A minibinder for an acyl carrier protein

A methionine surrounded by acidic side chains marks this site on an acyl carrier protein from Rathayibacter. The binder is a 64-residue minibinder with three helices. All structures and binding effects described here come from computation, with nothing measured.

Target sequence: MMTSATEIFSALVGRAGELLAEKGEAWATEDVPTIHTSLRDLRLDSMEQVELISDLEVQFRVEIDDHRMREARTVGDVCNAIAGETKNSDPVREDF

Starting binder: NSLPLPSREMRRAVRAIKEIMEQGSEDERIELARRILRGFDRADREALARWFERKLERYRRRAQ

Predicted structure:
Amino acid sequence: MMTSATEIFSALVGRAGELLAEKGEAWATEDVPTIHTSLRDLRLDSMEQVELISDLEVQFRVEIDDHRMREARTVGDVCNAIAGETKNSDPVREDF
Amino acid sequence: NSLPLPSREMRRAVRAIKEIMEQGSEDERIELARRILRGFDRADREALARWFERKLERYRRRAQ
Repeated sequence: MMTSATEIFSALVGRAGELLAEKGEAWATEDVPTIHTSLRDLRLDSMEQVELISDLEVQFRVEIDDHRMREARTVGDVCNAIAGETKNSDPVREDF
Repeated sequence: NSLPLPSREMRRAVRAIKEIMEQGSEDERIELARRILRGFDRADREALARWFERKLERYRRRAQ
């Protein structure tokens, strides 16, 4: 079954929220991430961001290459990177 | 706000260390994590070590 961008987004927000909770923090209602949210606005330090991406790679059984990672700026960029890696390994051809 | 995004090697190291946290005694976890850390340059090793210490501290609290 192909992994959807919505499933990836939900996992990202859930996992990032858990990492914040580990340090006693949570997003305010107006700060809950969307696909447009900058990665820097998640309020995770550099190693927490490493952990977030690593956890998502494990969950979705992908590994994002460093070029795509360098270009990612938003939550949506990370979600698209993961979705793209699952599509590239999927043998199903698109109709159009 | 200009923190570098994670490298593949750093992401793999975090995964490997988290898998070790599921194992054995605390001393075994520390020793195995140290072996992983030796593969990195000084700056990355220090960042991983500080992160590992924070994780180990939190796991100790949850185990109590």

The binder meets the target with its opening loop and its first and third helices. Replacements are always in the binder, and each variant is compared with the template, the best design so far.

What happens with Ser2Phe, Leu3Glu, Trp51Ile and Arg58Glu? Predicted affinity falls sharply, and no reliable complex emerges. In the template, Trp51 lies against target Met47 and hydrogen-bonds to target Glu51, while Arg58 pairs with target Glu22. Isoleucine cannot make that hydrogen bond and glutamate reverses the charge, so either may contribute.

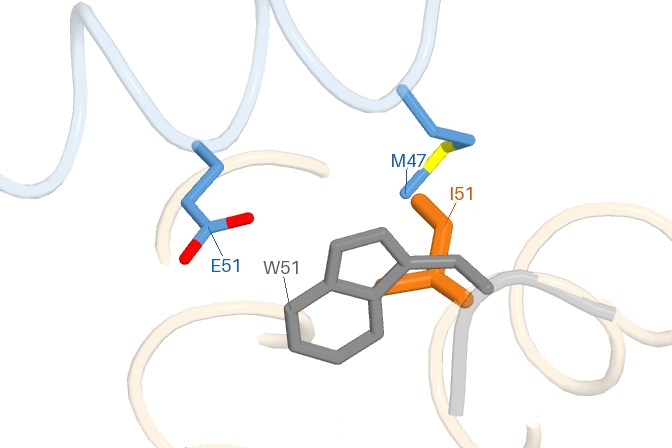
Trp51Ile near target Met47 and Glu51, overlaid on the template's pose, with the old side chain gray, the new one orange and target residues blue. Here and below, any dashes link polar atoms that lie close in one sampled model; some don't hold up in repeat predictions, and the text doesn't count them.

How do Leu3Phe, Leu5Met, Arg11Asn and Arg54Tyr fare? They bring a large fall in predicted affinity. Arg11, in the first helix, forms salt bridges with target Glu57 and Asp66 and reaches the backbone of target Ile64. The shorter, neutral asparagine only touches target Ser54 and hydrogen-bonds to Glu57. Tyr54 also gives up the bridge to target Asp45, so lost charge pairing is a plausible cause.

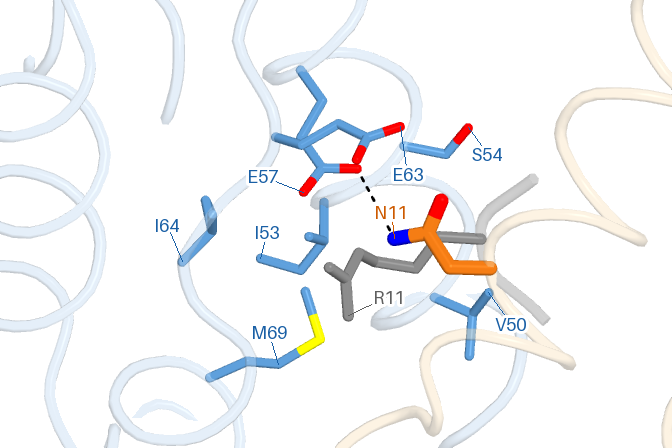
Arg11Asn with target Ile53, Ser54, Glu57 and Ile64.

What about Asn1Asp, Ser2Ala, Arg11Asn and Val14Gly? Predicted affinity falls steeply, with the binder's placement left uncertain. Besides losing Arg11, this variant removes a valine that rests on target Val50, Glu51 and Ser54. Glycine offers no side chain to fill that space and tends to loosen helices.

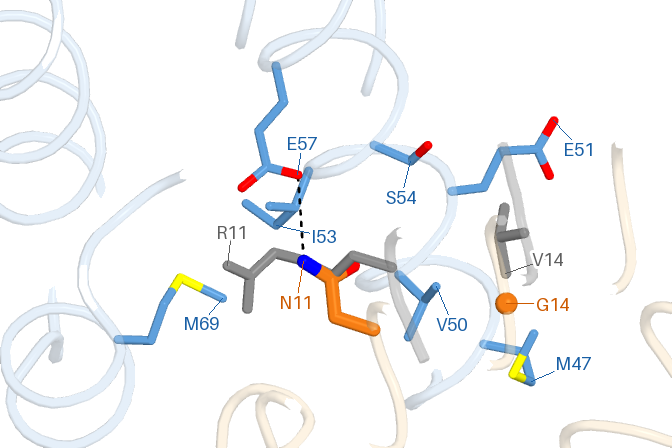
Arg11Asn and Val14Gly with target Val50, Glu51, Ser54 and Glu57.

What follows from Arg8Lys, Val14Pro, Ala47Val and Arg54Asn? The fall in predicted affinity is large, and there is no dependable pose to inspect. Lysine preserves the charge with which Arg8 meets target Glu63, but asparagine cannot form Arg54's salt bridge. Proline at 14 could also distort the first helix where it meets the target.

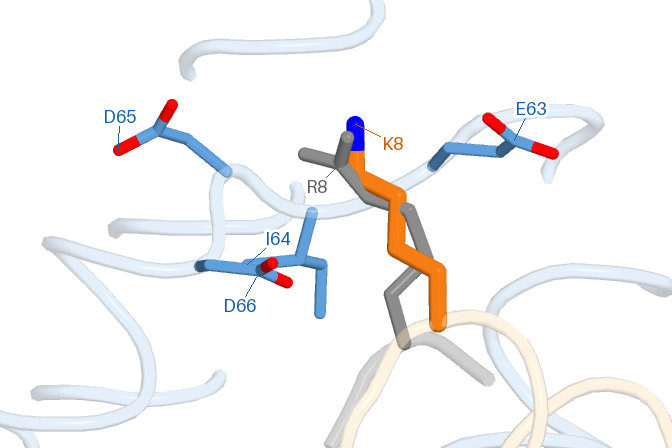
Arg8Lys with target Glu63, Asp65 and Asp66.

How does the binder respond to Leu3Phe, Arg8Gln, Lys18Phe and Ala47Val? Its predicted affinity falls a long way. Phe18 still touches target Glu51 but lacks the lysine's salt bridges to that residue and target Asp55, and Gln8 loses the bridge to target Glu63. New packing by Phe3 on target Leu39, Arg40 and Gln49 apparently does not compensate.

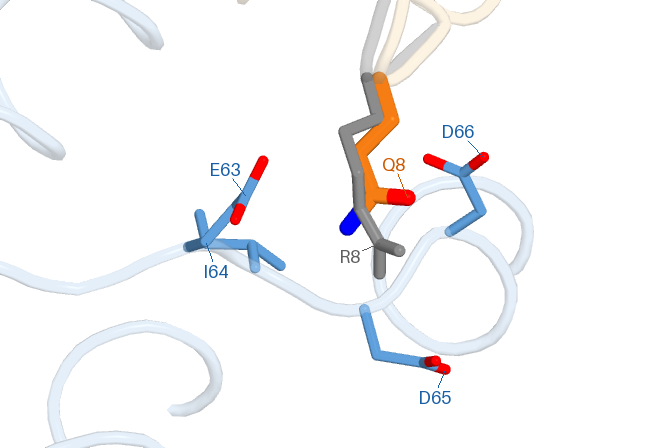
Arg8Gln with target Glu63, Asp65 and Asp66.

What do Met10Pro and Arg11His do? Predicted affinity falls heavily, and the complex cannot be modelled with confidence. Met10 had covered target Met47 and Val50. Proline may disturb the helix there, while histidine, shorter than arginine and mostly uncharged, is unlikely to span target Glu57 and Asp66.

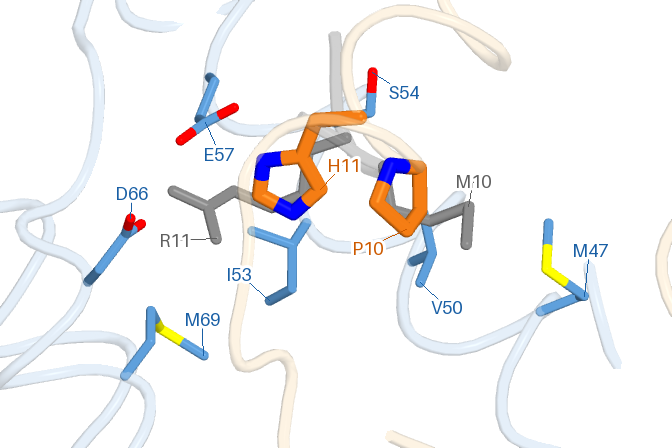
Met10Pro and Arg11His with target Met47, Val50, Glu57 and Asp66.

And Leu3Ile, Arg8Gln, Arg15Ser and Lys55Pro? The result is a steep fall in predicted affinity, without a trustworthy pose. The binder's Arg8 and Arg15 had paired with target Glu63, and its Lys55 with target Glu22 and Glu51. These charges all disappear and a proline enters the third helix, so the causes cannot be separated.

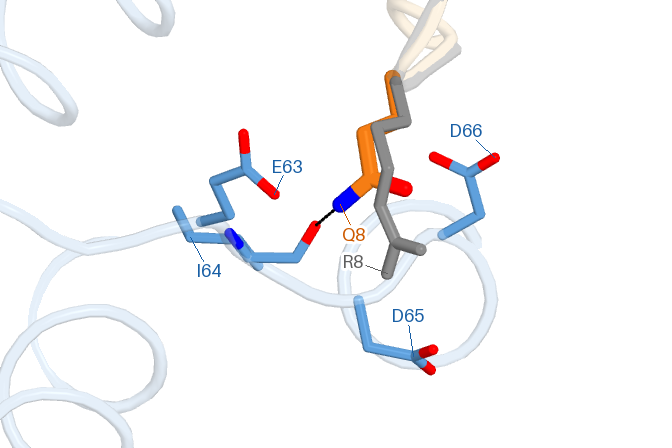
Arg8Gln beside target Glu63, Ile64 and Asp66.

What comes of Ala47Leu and Arg58Leu? Predicted affinity rises, and this variant becomes the template. Both positions lie in the third helix. Like the alanine, Leu47 touches target Met47, but its larger nonpolar side chain probably covers the methionine better. Leu58 stays against target Glu22 while giving up the arginine's salt bridge and backbone hydrogen bond. Either leucine, or both, could account for the gain.

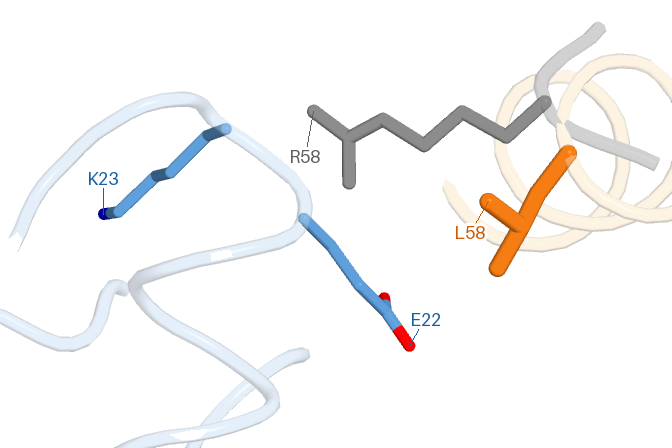
Arg58Leu with target Glu22 and Lys23.

What is the effect of Asn1Pro and Ser7Thr? Predicted affinity holds about level, and the template stays. Both sit in the opening loop, where position 1 has no lasting contact and position 7 only grazes target Asp66, before and after.

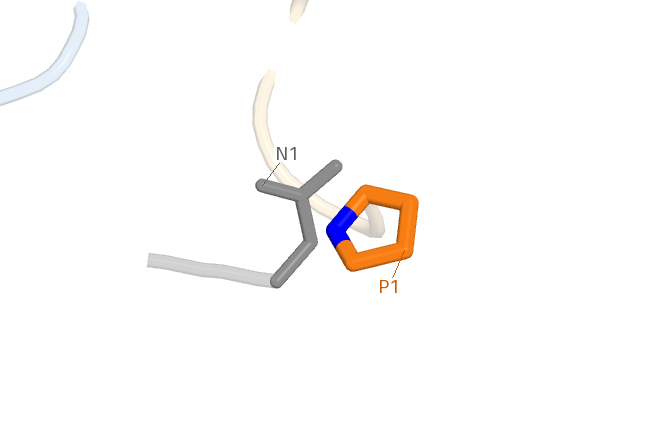
Asn1Pro, with no target residue near enough to show.

How do Arg12Gln and Leu58Lys turn out? Predicted affinity falls. Lys58 restores a salt bridge to target Glu22, but Gln12 loses the one to target Glu63 and hardly reaches it. Arg12's pairing may be the more valuable, or leucine may simply suit position 58 better.

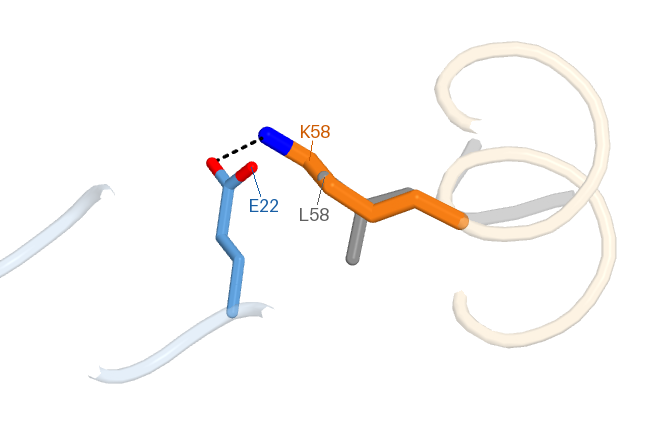
Leu58Lys with target Glu22.

What happens with Pro4Gly, Ser7Thr, Leu37Met and Asp44Asn? Predicted affinity rises, and all four are carried into a new template. The contacts explain little: Gly4 newly brushes target Ser46, Thr7 still grazes target Asp66, and positions 37 and 44 stay clear of the target. A more flexible loop or one less negative charge near an acidic surface might help.

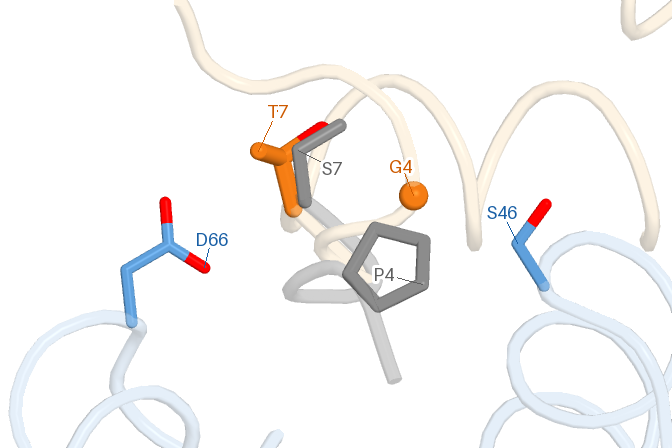
Pro4Gly and Ser7Thr with target Ser46 and Asp66.

Where do Met21Leu and Arg50Asp lead? Predicted affinity is essentially unchanged, so neither is kept. Neither position makes steady contact with the target, which may be why even a charge reversal is tolerated. Arg8 loses the template's salt bridge to target Asp65 at no evident cost.

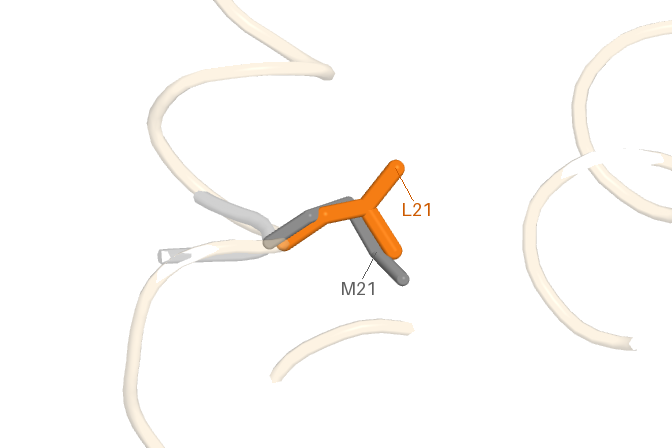
Met21Leu, with no target residue close enough to draw.

What about Arg8Thr, Lys18Arg, Leu48Val and Leu58Phe? A large fall in predicted affinity follows. Thr8 trades salt bridges with target Glu63 and Asp65 for a hydrogen bond to target Asp66, while Arg18 keeps the lysine's pairings. Val48 still touches target Met47, and Phe58 target Glu22. The smaller valine may cover the methionine less well, though no single replacement can be blamed.

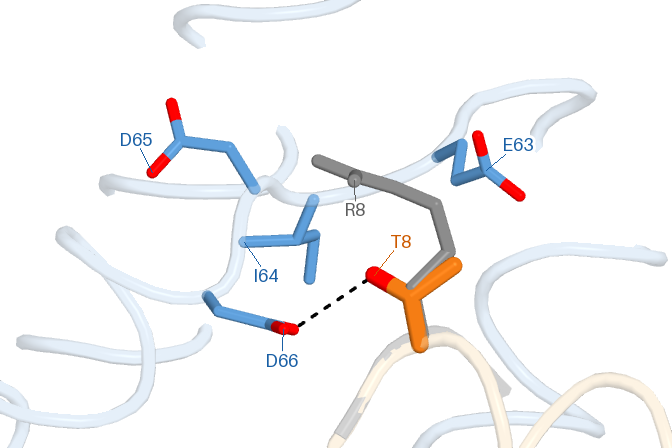
Arg8Thr with target Glu63, Asp65 and Asp66.

What do Gly4Pro, Thr7Ser, Asn44Asp and Leu47Ala do? Predicted affinity falls markedly. All four restore starting residues. Pro4 loses the light touch on target Ser46, and Ala47 still meets target Met47, though with less surface. Since Leu58 remains, the result is consistent with Leu47 being useful, but the other reversions may share responsibility.

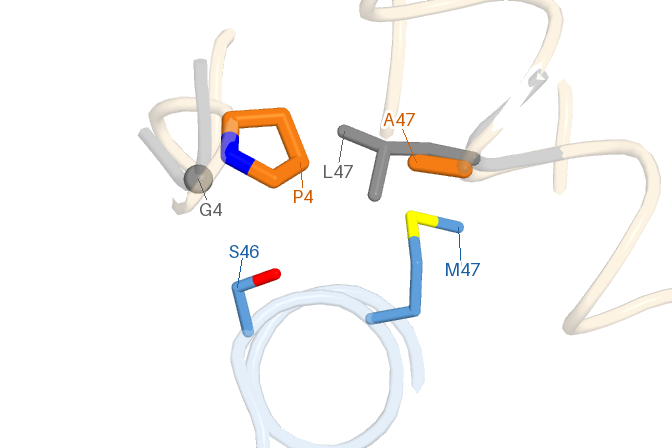
Leu47Ala and Gly4Pro with target Ser46 and Met47.

How do Leu48Val and Leu58Asp fare? Predicted affinity falls far below the template's. Asp58 puts a negative charge beside target Glu22, where leucine had packed, and repulsion is likely. Val48 keeps its contact with target Met47, but valine is shorter and less suited to helices, so it too may contribute.

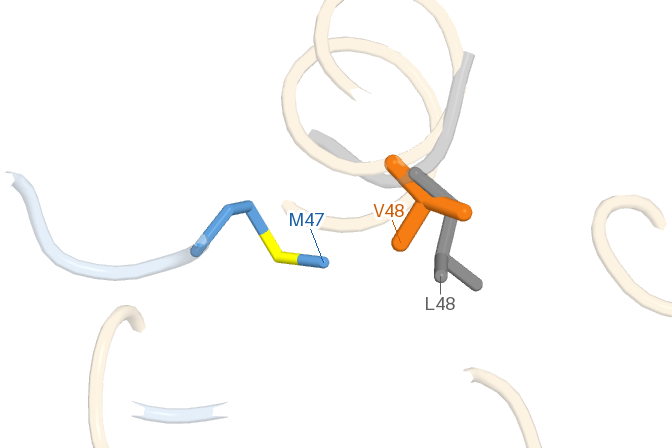
Leu48Val with target Met47.

What follows from Met10Arg, Ile30Val, Leu32Arg and Glu57Ala? Predicted affinity scarcely moves, and the template stands. Arg10 rests on target Val50, whereas the methionine touched target Met47, and the other positions lie off the interface. Position 10 therefore seems not to require methionine.

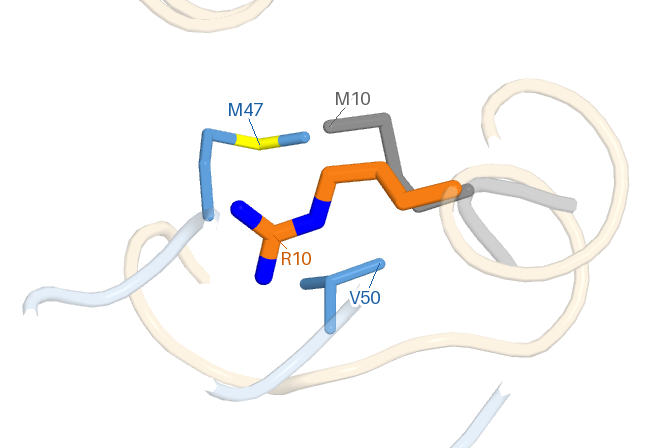
Met10Arg with target Met47 and Val50.

And Arg8Leu with Glu31Ala? Predicted affinity stays about the same, and neither is adopted. Leu8 loses the salt bridges to target Glu63 and Asp65, yet keeps the packing on Glu63 and the backbone hydrogen bond to target Asp66. Position 31 makes no contact. Arg8's charge thus looks dispensable, suggesting that earlier falls involving this position owed much to the accompanying replacements.

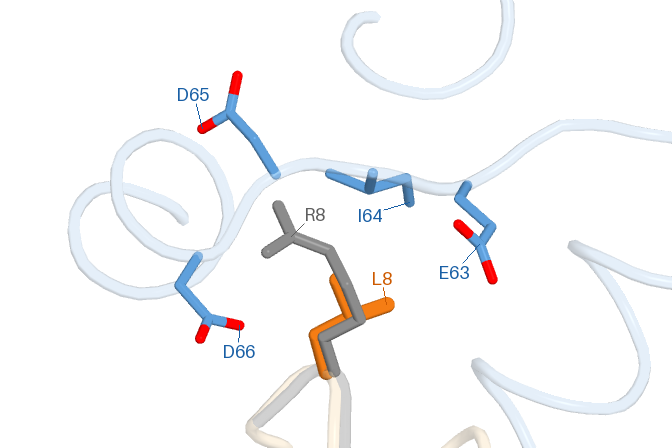
Arg8Leu with target Glu63, Asp65 and Asp66.

What comes of Gly4Leu, Pro6Asp, Thr7Asn and Arg8His? There is no clear change in predicted affinity, so the template is retained. Leu4 gains packing on target Ser46, Met47 and Val50, while Asp6 leaves Val50 and pairs with target Arg70. His8 loses the arginine's salt bridges but hydrogen-bonds to target Asp66. Gains and losses may cancel, or these contacts may matter little.

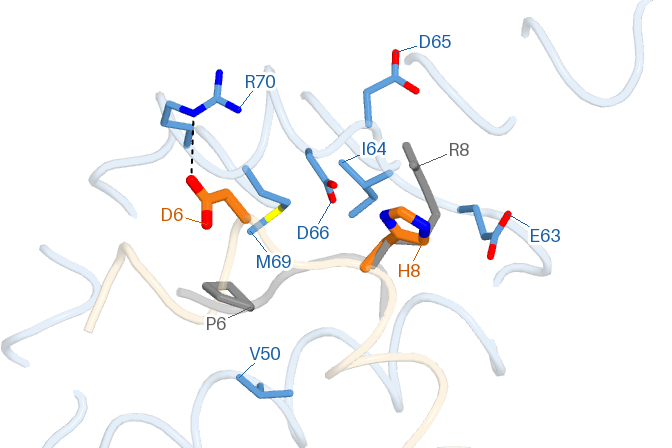
Pro6Asp and Arg8His with target Val50, Asp66 and Arg70.

The best design overall carries Pro4Gly, Ser7Thr, Leu37Met, Asp44Asn, Ala47Leu and Arg58Leu. Its predicted affinity is far above that of the start, and its interface is modelled with confidence.

Final binder: NSLGLPTREMRRAVRAIKEIMEQGSEDERIELARRIMRGFDRANRELLARWFERKLELYRRRAQ

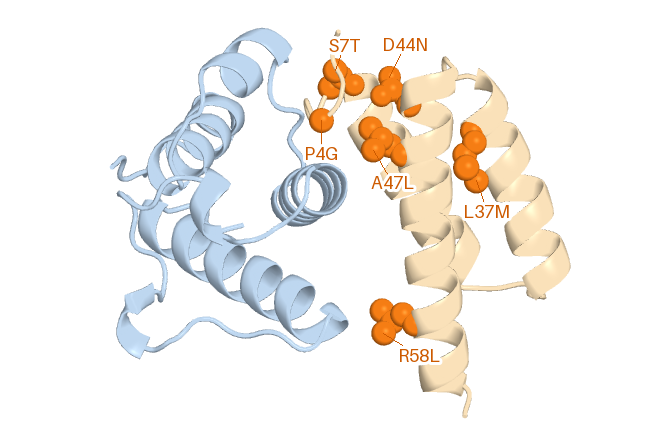
The final complex, with the target pale blue, the binder pale orange and side chains that differ from the start as orange spheres.

So what does this target want? The predictions favor nonpolar cover for its Met47, supplied by the binder's Leu47, Leu48 and Trp51, along with Val14 against target Val50 and leucine at 58 beside target Glu22. Around that packing they favor long, positive side chains: Arg11 for target Glu57 and Asp66, Arg12 for target Glu63, Lys18 for target Glu51 and Asp55, Arg54 for target Asp45, and Lys55 for target Glu22 and Glu51.

Binder positions 8 and 10 and the opening loop appear more forgiving. The predictions argue against shortening Arg11, shrinking the leucines around target Met47, placing an acid at 58, or putting proline or glycine into the contacting helices. Because every variant combines replacements, each preference remains an inference.